Tuning an antibody Fv against YoeB

The target was the putative mRNA interferase YoeB: MSQKTKLQNKKAATENAQVSFTTIGWEDFEHWRASDTKIHAEICRLIGECMRTPFEGLGKPEPLKGDLSGYWSRRITKEHRFVYYFSAGMLTVIACRYHY

The starting antibody Fv was: VH: DVQLQESGPSLVKPSQTLSLTCSVTGDSLSFFRWSWIRKFPGNRLEYMGYVTLLGGTKYNPSLKSRISITRDTSKNQYYLDLNSVTTEDTATYYCANSPLRYWGQGTLVTVSA VL: DIVLTQSPATLSVTPGNSVSLSCRASQSIEKALHWYQQKSHESPRLLIKYASESLSGIPSRFSGSGSGTDFTLSINSVETEDFGMYFCQQEKSFPPTFGGGTKLEIK

Here is the predicted structure of the unmutated complex.
């Protein structure tokens, strides 16, 4: 893959970035929207951070192992983790409640 | 798209371990957590706990050290073990995703001598 | 654990009439309350999530209201297929807990 193509893919991902949720990811997100606005806001902040810098920054991002190799985790609180996947400009929120 | 099916014995003797299997078909990426719930005679529902794809668990404190929920992701199966059962553990047992949108059909387990 | 108290325990109704089912929480759960229907030999079916949010595939005659500690499920113009058990469930705190249920039966 050429350097021009890599730069173009990075630019396209930034400009056309998408967020999707698995069923559980969306249910967790709805839970926080309904029950704790501070945690909901933190998750939204982590989503924005993931879109800007998917593997660095807020929440101490760490790669997961085992059956979720290729997936990542960021900390929301002591008890709750933001579990996600990022590829080709798409962020997929896997779960954002409880600890894995 | 997603189907859950409980299996295991319908009769267990007191003091034994109740062991059930939840078999799942469908898109596994949509289901990060798998729960066990039981319904007692008289229509009381009790959430028992969950297991995640990474093996993390959380259990209802009412069940303490009696409960173990495990998984085998290569088989898409999730397991409930409930130790030292008594007749009070007679119930219909369900597996479900978390939170409880898709439920299995349930399996009645009777604890009797 | 958060205790949910459902009332009445049994509600007898003539089809076509409207009913309201009550669920009261022992402490504030904000809007983290779900309503389920369960008919004989069936699994619970989610009707309303987060106190008042409707779901695709659920008849519009079902609606929910409330926040904090007091919640209501309303069924406008009850149909014969609506008879069965109704449960509320809180998801504010672990473990999730269920109410004792309201049986909706034909008068």
């Amino acid at each position: 893959m050429s350097q021009k193509t890599k730069l173009q893919n990075k630019k396209a991902a930034t400009e056309n970035a998408q967020v999707s949720f698995t069923t559980i990811g969306w249910e967790d997100f709805e839970h926080w929207r309904a029950s704790d606005t501070k945690i909901h806001a933190e998750i939204c902040r982590l989503i924005g951070e993931c879109m800007r810098t998917p593997f660095e920054g807020l929440g101490k991002p760490e790669p997961l192992k085992g059956d979720l190799s290729g997936y990542w985790s960021r900390r929301i609180t002591k008890e709750h983790r933001f579990v996600y996947y990022f590829s080709a400009g798409m962020l997929t929120v896997i779960a954002c409640r409880y600890h894995y | 798209d997603v189907q859950l099916q409980e299996s295991g014995p319908s009769l267990v003797k007191p003091s034994q371990t109740l062991s059930l299997t939840c078999s799942v078909t469908g898109d596994s990426l949509s289901f990060f957590r798998w729960s066990w719930i039981r319904k007692f005679p008289g229509n009381r529902l009790e959430y028992m706990g969950y297991v995640t794809l990474l093996g993390g668990t959380k259990y209802n404190p009412s069940l303490k050290s009696r409960i173990s929920i495990t998984r085998d992701t290569s088989k898409n199966q999730y397991y409930l073990d409930l130790n030292s059962v008594t007749t009070e553990d007679t119930a219909t047992y369900y597996c479900a995703n978390s939170p409880l949108r898709y439920w299995g059909q349930g399996t009645l387990v009777t604890v009797s001598a | 654990d958060i205790v949910l108290t459902q009332s009445p325990a049994t509600l007898s109704v003539t089809p076509g009439n409207s009913v309201s089912l009550s669920c009261r929480a022992s402490q504030s759960i904000e809007k983290a309350l779900h309503w389920y229907q369960q008919k004989s030999h069936e699994s619970p079916r989610l009707l309303i999530k987060y106190a008042s949010e409707s779901l695709s595939g659920i008849p519009s005659r079902f609606s929910g209201s409330g926040s904090g500690t007091d919640f209501t499920l309303s069924i406008n113009s009850v149909e014969t297929e609506d008879f069965g058990m109704y449960f509320c469930q809180q998801e504010k705190s672990f473990p999730p807990t269920f109410g004792g249920g309201t049986k909706l039966e034909i008068k």

Residues are numbered sequentially along each chain, and antibody residues are marked VH or VL. Every structure and outcome here came from computer prediction, and nothing was measured in an assay.

The site on the target combined helical residues, including I24, E27, D28, E30, H31, A34 and S35, with the strand residues Y71, V83, I94 and A95, the loop residue L68, and the tail from R97 to Y100. In the starting model, VH lay mainly against the hydrophobic residues and the tail, while VL ran along the helix from E27 to S35 and also reached R97. Each mutant was built on the incumbent, the best design up to that point, and compared with it.

The first mutant was VH G56W/VL A32H. The glycine, in CDR-H2, had only grazed target Y100, and the alanine, in CDR-L1, had only grazed target S35. Computed binding went down steeply. The model could not place the mutant reliably, so no new contacts could be read. Either bulky ring may have crowded the interface, but their effects could not be separated.

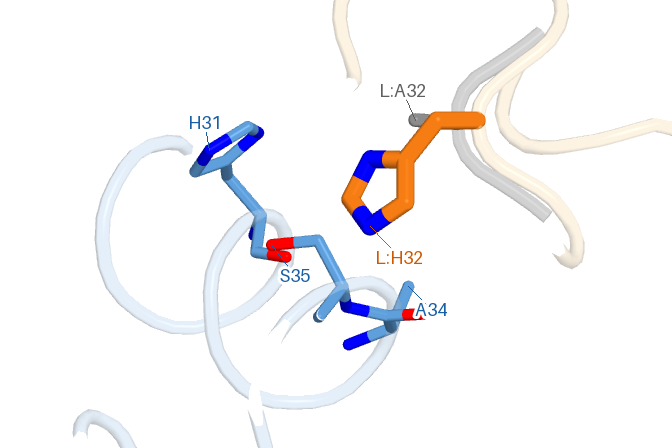
VL A32H is shown by target H31, A34 and S35, with the old side chain gray, the new one orange and target residues blue, as in all close-ups. Only one of the repeated predictions is pictured each time, with dashes for its possible hydrogen bonds; the text goes by what most predictions agree on, which may be fewer bonds.

VH R33Q/VL E91R changed two charged residues. VH R33, in CDR-H1, had formed a salt bridge with target D28, hydrogen-bonded to the R97 backbone and rested against Y98. VL E91, in CDR-L3, had held target R97 through a salt bridge and a backbone hydrogen bond. The pair was predicted to impair binding severely, and again no trustworthy complex emerged. Removing both salt bridges while bringing a positive charge toward R97 was a plausible cause.

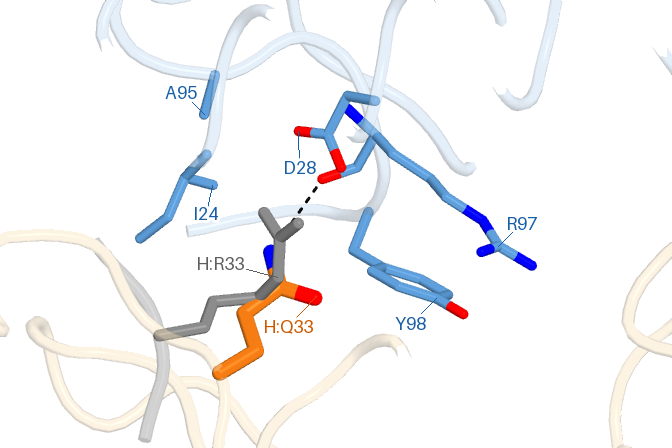
VH R33Q is shown with target I24, D28, A95, R97 and Y98.

VH F32D replaced a CDR-H1 ring that had lain against target I24, L68, A95 and Y100. This mutant outperformed the starting design in silico and became the incumbent. The aspartate itself hardly reached I24, and a few VL contacts were lost. However, VH L29 now met target T23 and I24, and VH F31 gained L68, sitting in a hydrophobic patch that also included Y71, V83, I94 and A95. Removing one phenylalanine probably let the loop settle with its neighbor in that patch. A residue with many contacts can still stand in the way of a better arrangement.

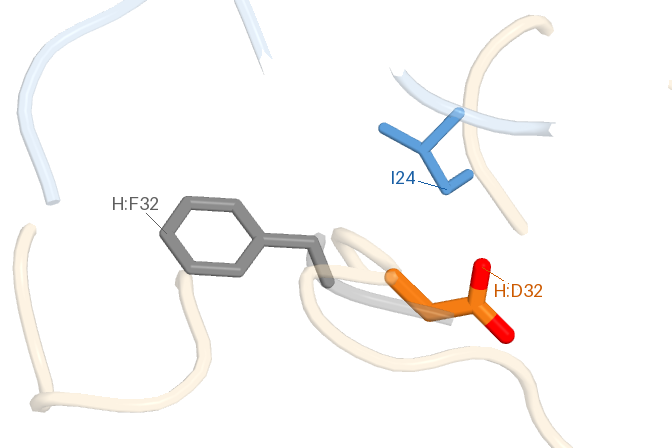
VH F32D is shown by target I24, with the old binder overlaid on the new pose.

VH D32S then exchanged that aspartate, with its marginal touch on target I24, for serine. Computed binding stayed about level, and D32 was retained. The serine made no lasting contact, and VH L29 left target T23 and I24. This suggested that the earlier gain owed more to losing the ring than to adding a charge.

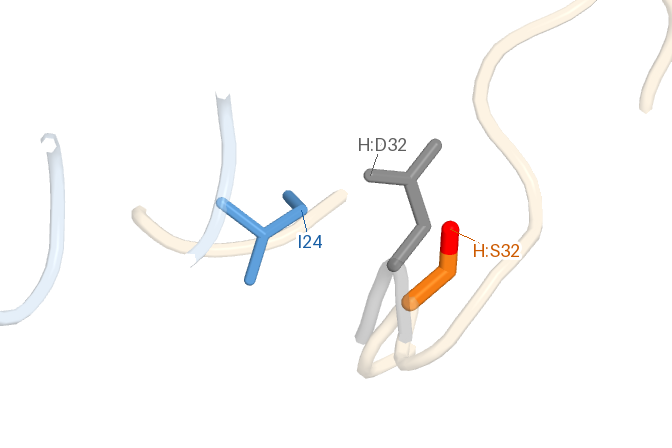
VH D32S is shown by target I24.

VH Y50E altered a CDR-H2 tyrosine that had leaned on target Y98. The mutation was expected to hurt and was dropped. Glutamate still touched Y98 and some contacts appeared elsewhere, but VH L29 lost target T23 and I24, and VH F31 lost V83. A short acidic side chain may have been a poorer partner for the aromatic ring.

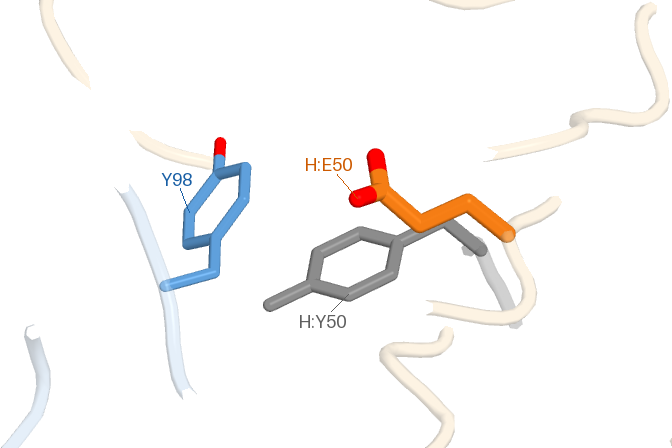
VH Y50E is shown with target Y98.

VH Y50R put arginine in place of the same tyrosine beside target Y98. It performed much like the incumbent in silico, so tyrosine stayed. Arginine preserved the contact, perhaps because its flat guanidinium group can cover a ring much as another ring does. The position seemed to accept a large, planar side chain, aromatic or not.

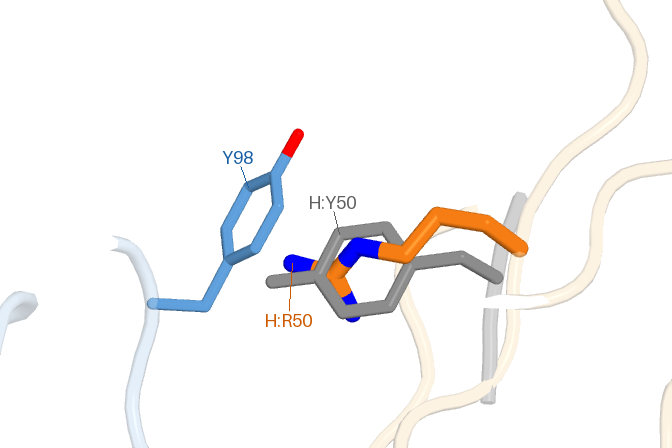
VH Y50R is shown with target Y98.

In VH F31A/VL E91N, the phenylalanine had covered target L68, Y71, V83, I94 and A95, while the glutamate had touched H31 and paired with R97. Computed binding went down, and neither mutation was kept. Alanine only brushed I24 and I94. Asparagine hydrogen-bonded to R97 but could not form the salt bridge. The emptied patch, the missing charge or both could have been responsible.

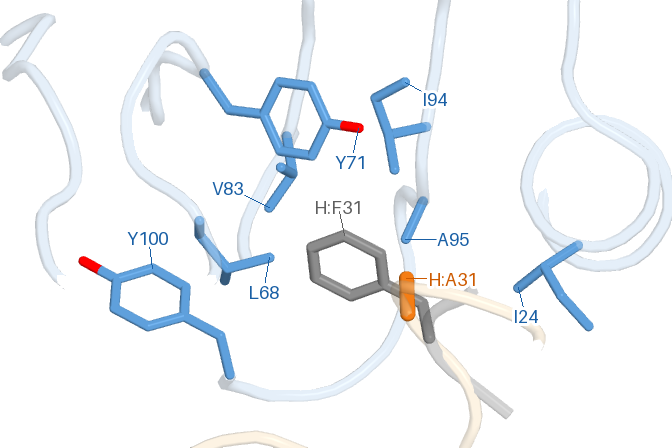
VH F31A is shown with target I24, L68, Y71, V83, I94, A95 and Y100.

VH G56R/VL E91D revisited the glycine at the edge of target Y100 and the glutamate against H31 and R97. The combination was predicted to improve binding, and both mutations entered the incumbent. The arginine lay along target H99 and Y100 and hydrogen-bonded to H99. The aspartate kept the salt bridge to R97 and restored a backbone hydrogen bond there, while VL Y50 regained its bond to the target E27 backbone. A longer reach toward the tail and a snugger fit at R97 were both plausible gains, but neither mutation was tested alone.

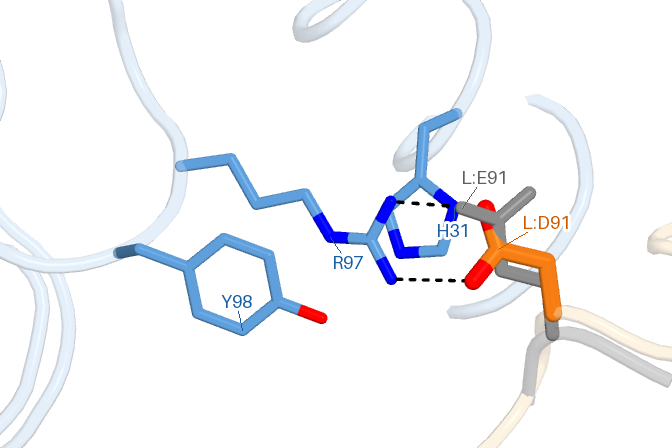
VL E91D is shown with target H31, R97 and Y98.

VL K31S shortened a CDR-L1 lysine that had touched target A34 and shared a backbone-to-backbone hydrogen bond with it. No appreciable change in binding was predicted, and lysine remained. Serine made both of the same contacts, as might be expected when an interaction runs largely through the main chain.

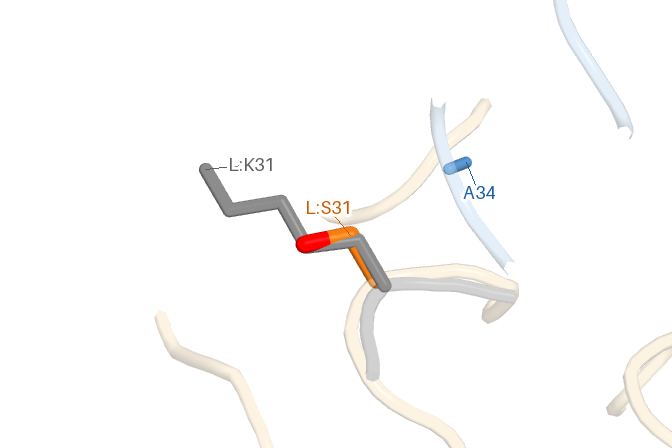
VL K31S is shown with target A34.

VH F31S removed the ring that by now spanned target L68, Y71, V83, I94, A95 and Y100. The mutant underperformed in silico and was discarded. Serine made only glancing contact with I24, and VH R56 lost its hydrogen bond to target H99. Because this mutation stood alone, it gave direct support to the idea that the patch needed a large hydrophobic occupant.

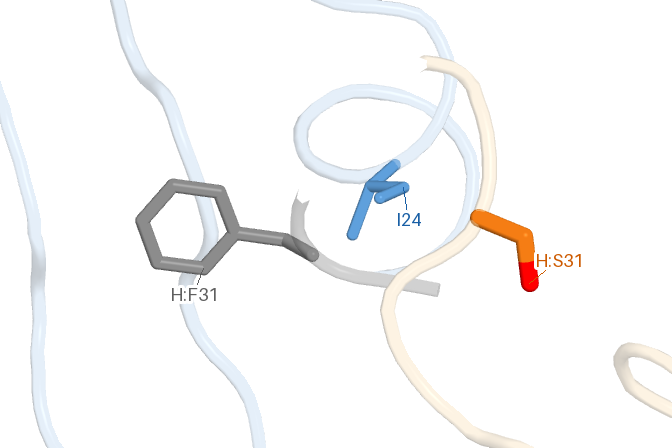
VH F31S is shown by target I24, with the old binder overlaid on the new pose.

VH D32E lengthened the aspartate that had skimmed target I24. It was expected neither to help nor to hurt, and the incumbent stood. Glutamate made fuller contact with I24, while VH R56 slipped off target Y100. With aspartate, serine and glutamate behaving alike, this position appeared tolerant of polar side chains.

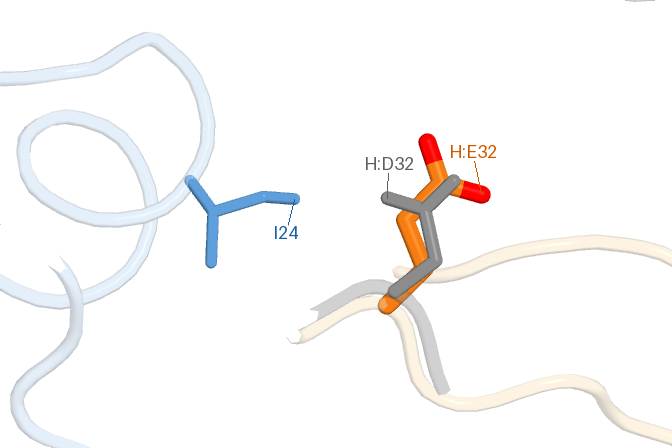
VH D32E is shown with target I24.

VL D91Q replaced the aspartate that had held target R97 by a salt bridge and a backbone hydrogen bond. Predicted binding was impaired, so aspartate was kept. Glutamine gave up R97 and instead touched and hydrogen-bonded to target H31. A neutral hydrogen bond was apparently a poor trade for the charge pair, in keeping with the earlier mutants that lacked an acid here.

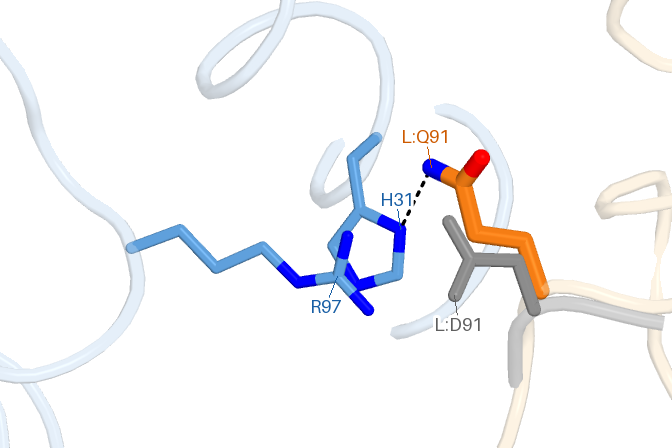
VL D91Q is shown with target H31 and R97.

VH F31Y/R33S changed the phenylalanine in the hydrophobic patch together with the arginine that had engaged target D28, the R97 backbone and Y98. Computed binding fell, and the pair was set aside. Tyrosine covered most of the patch, trading Y71 for I24, whereas serine kept only a faint contact with Y98. VH R56 also lost its bond to target H99. The missing salt bridge to D28 seemed the likelier cause, although a cost from the added tyrosine hydroxyl could not be excluded.

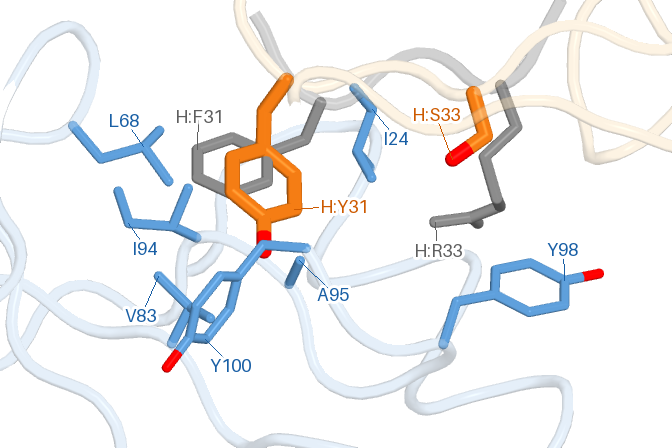
VH F31Y/R33S is shown with target I24, L68, V83, I94, A95, Y98 and Y100.

VL A32T enlarged an alanine that had rested on target S35. This mutation was expected to help, and it joined the incumbent. Threonine touched both A34 and S35. Farther away, VH D32 closed on target I24, VH K58 met Y98, and VH S98 hydrogen-bonded to E27, while VH P99 left E27. A modest increase in size probably filled space against the helix and adjusted how the whole Fv sat. Histidine had been tried here only alongside VH G56W, so the size limit remained uncertain.

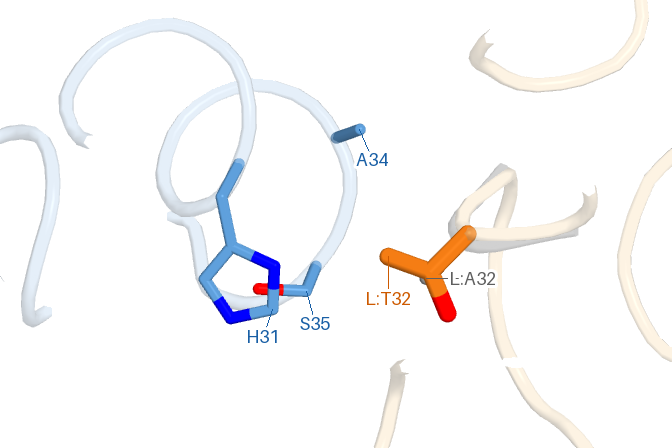
VL A32T is shown with target H31, A34 and S35.

VH S98N/VL K49Y changed the CDR-H3 serine bonded to target E27 and the framework lysine that had formed a salt bridge with target E30. The mutant underperformed in silico by a wide margin and was not kept. Asparagine scarcely reached I24 and E27, and tyrosine scarcely reached E30. Contacts from VH K58, L100 and R101 to target Y98, E27 and T23, respectively, also disappeared. Losing polar partners for two glutamates on one helix probably loosened that side of the interface, though the share of each mutation was unknown.

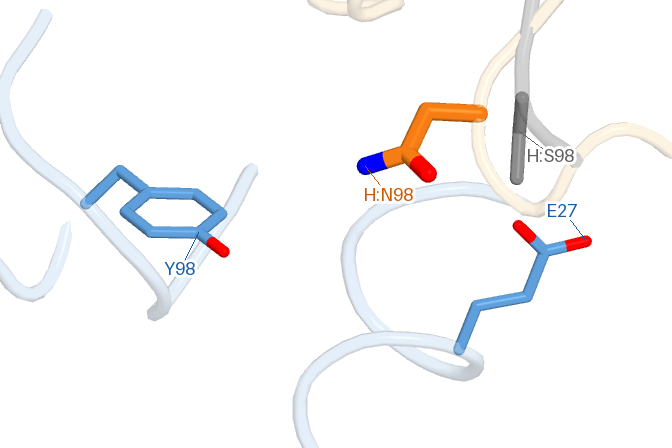
VH S98N is shown with target E27 and Y98.

The best design overall carried VH F32D/G56R and VL A32T/E91D. It was predicted to bind far better than the starting Fv, with a confidently modelled interface. Its sequence was: VH: DVQLQESGPSLVKPSQTLSLTCSVTGDSLSFDRWSWIRKFPGNRLEYMGYVTLLGRTKYNPSLKSRISITRDTSKNQYYLDLNSVTTEDTATYYCANSPLRYWGQGTLVTVSA VL: DIVLTQSPATLSVTPGNSVSLSCRASQSIEKTLHWYQQKSHESPRLLIKYASESLSGIPSRFSGSGSGTDFTLSINSVETEDFGMYFCQQDKSFPPTFGGGTKLEIK

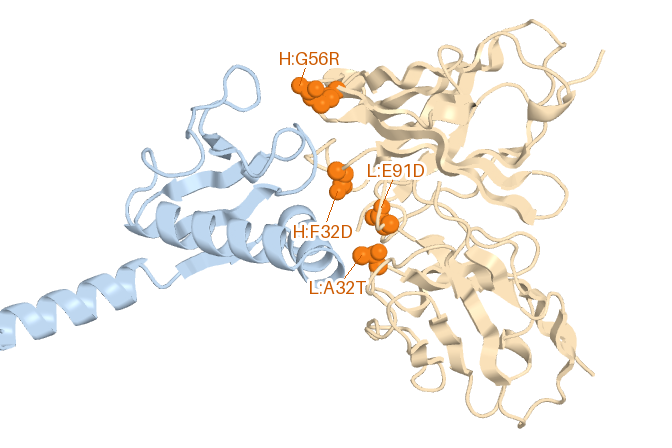
The whole final complex is shown with the target pale blue, the binder pale orange and the side chains that differ from the start as orange spheres.

The predictions favored a large hydrophobic ring at VH 31, covering target L68, Y71, V83, I94, A95 and Y100, with a polar residue beside it at VH 32. They favored an acid at VL 91 for target R97, and tyrosine or arginine at VH 50 against target Y98. Along the helix, they favored threonine over alanine at VL 32, next to target A34 and S35. Mutants with paired changes gave less certain support to arginine at VH 56 for target H99 and Y100, arginine at VH 33 for D28, serine at VH 98 for E27, and lysine at VL 49 for E30. The changes to avoid, on these predictions, were shrinking VH 31, placing phenylalanine at VH 32 or glutamate at VH 50, removing the salt bridges to the target, and adding bulky rings at VH 56 and VL 32 together.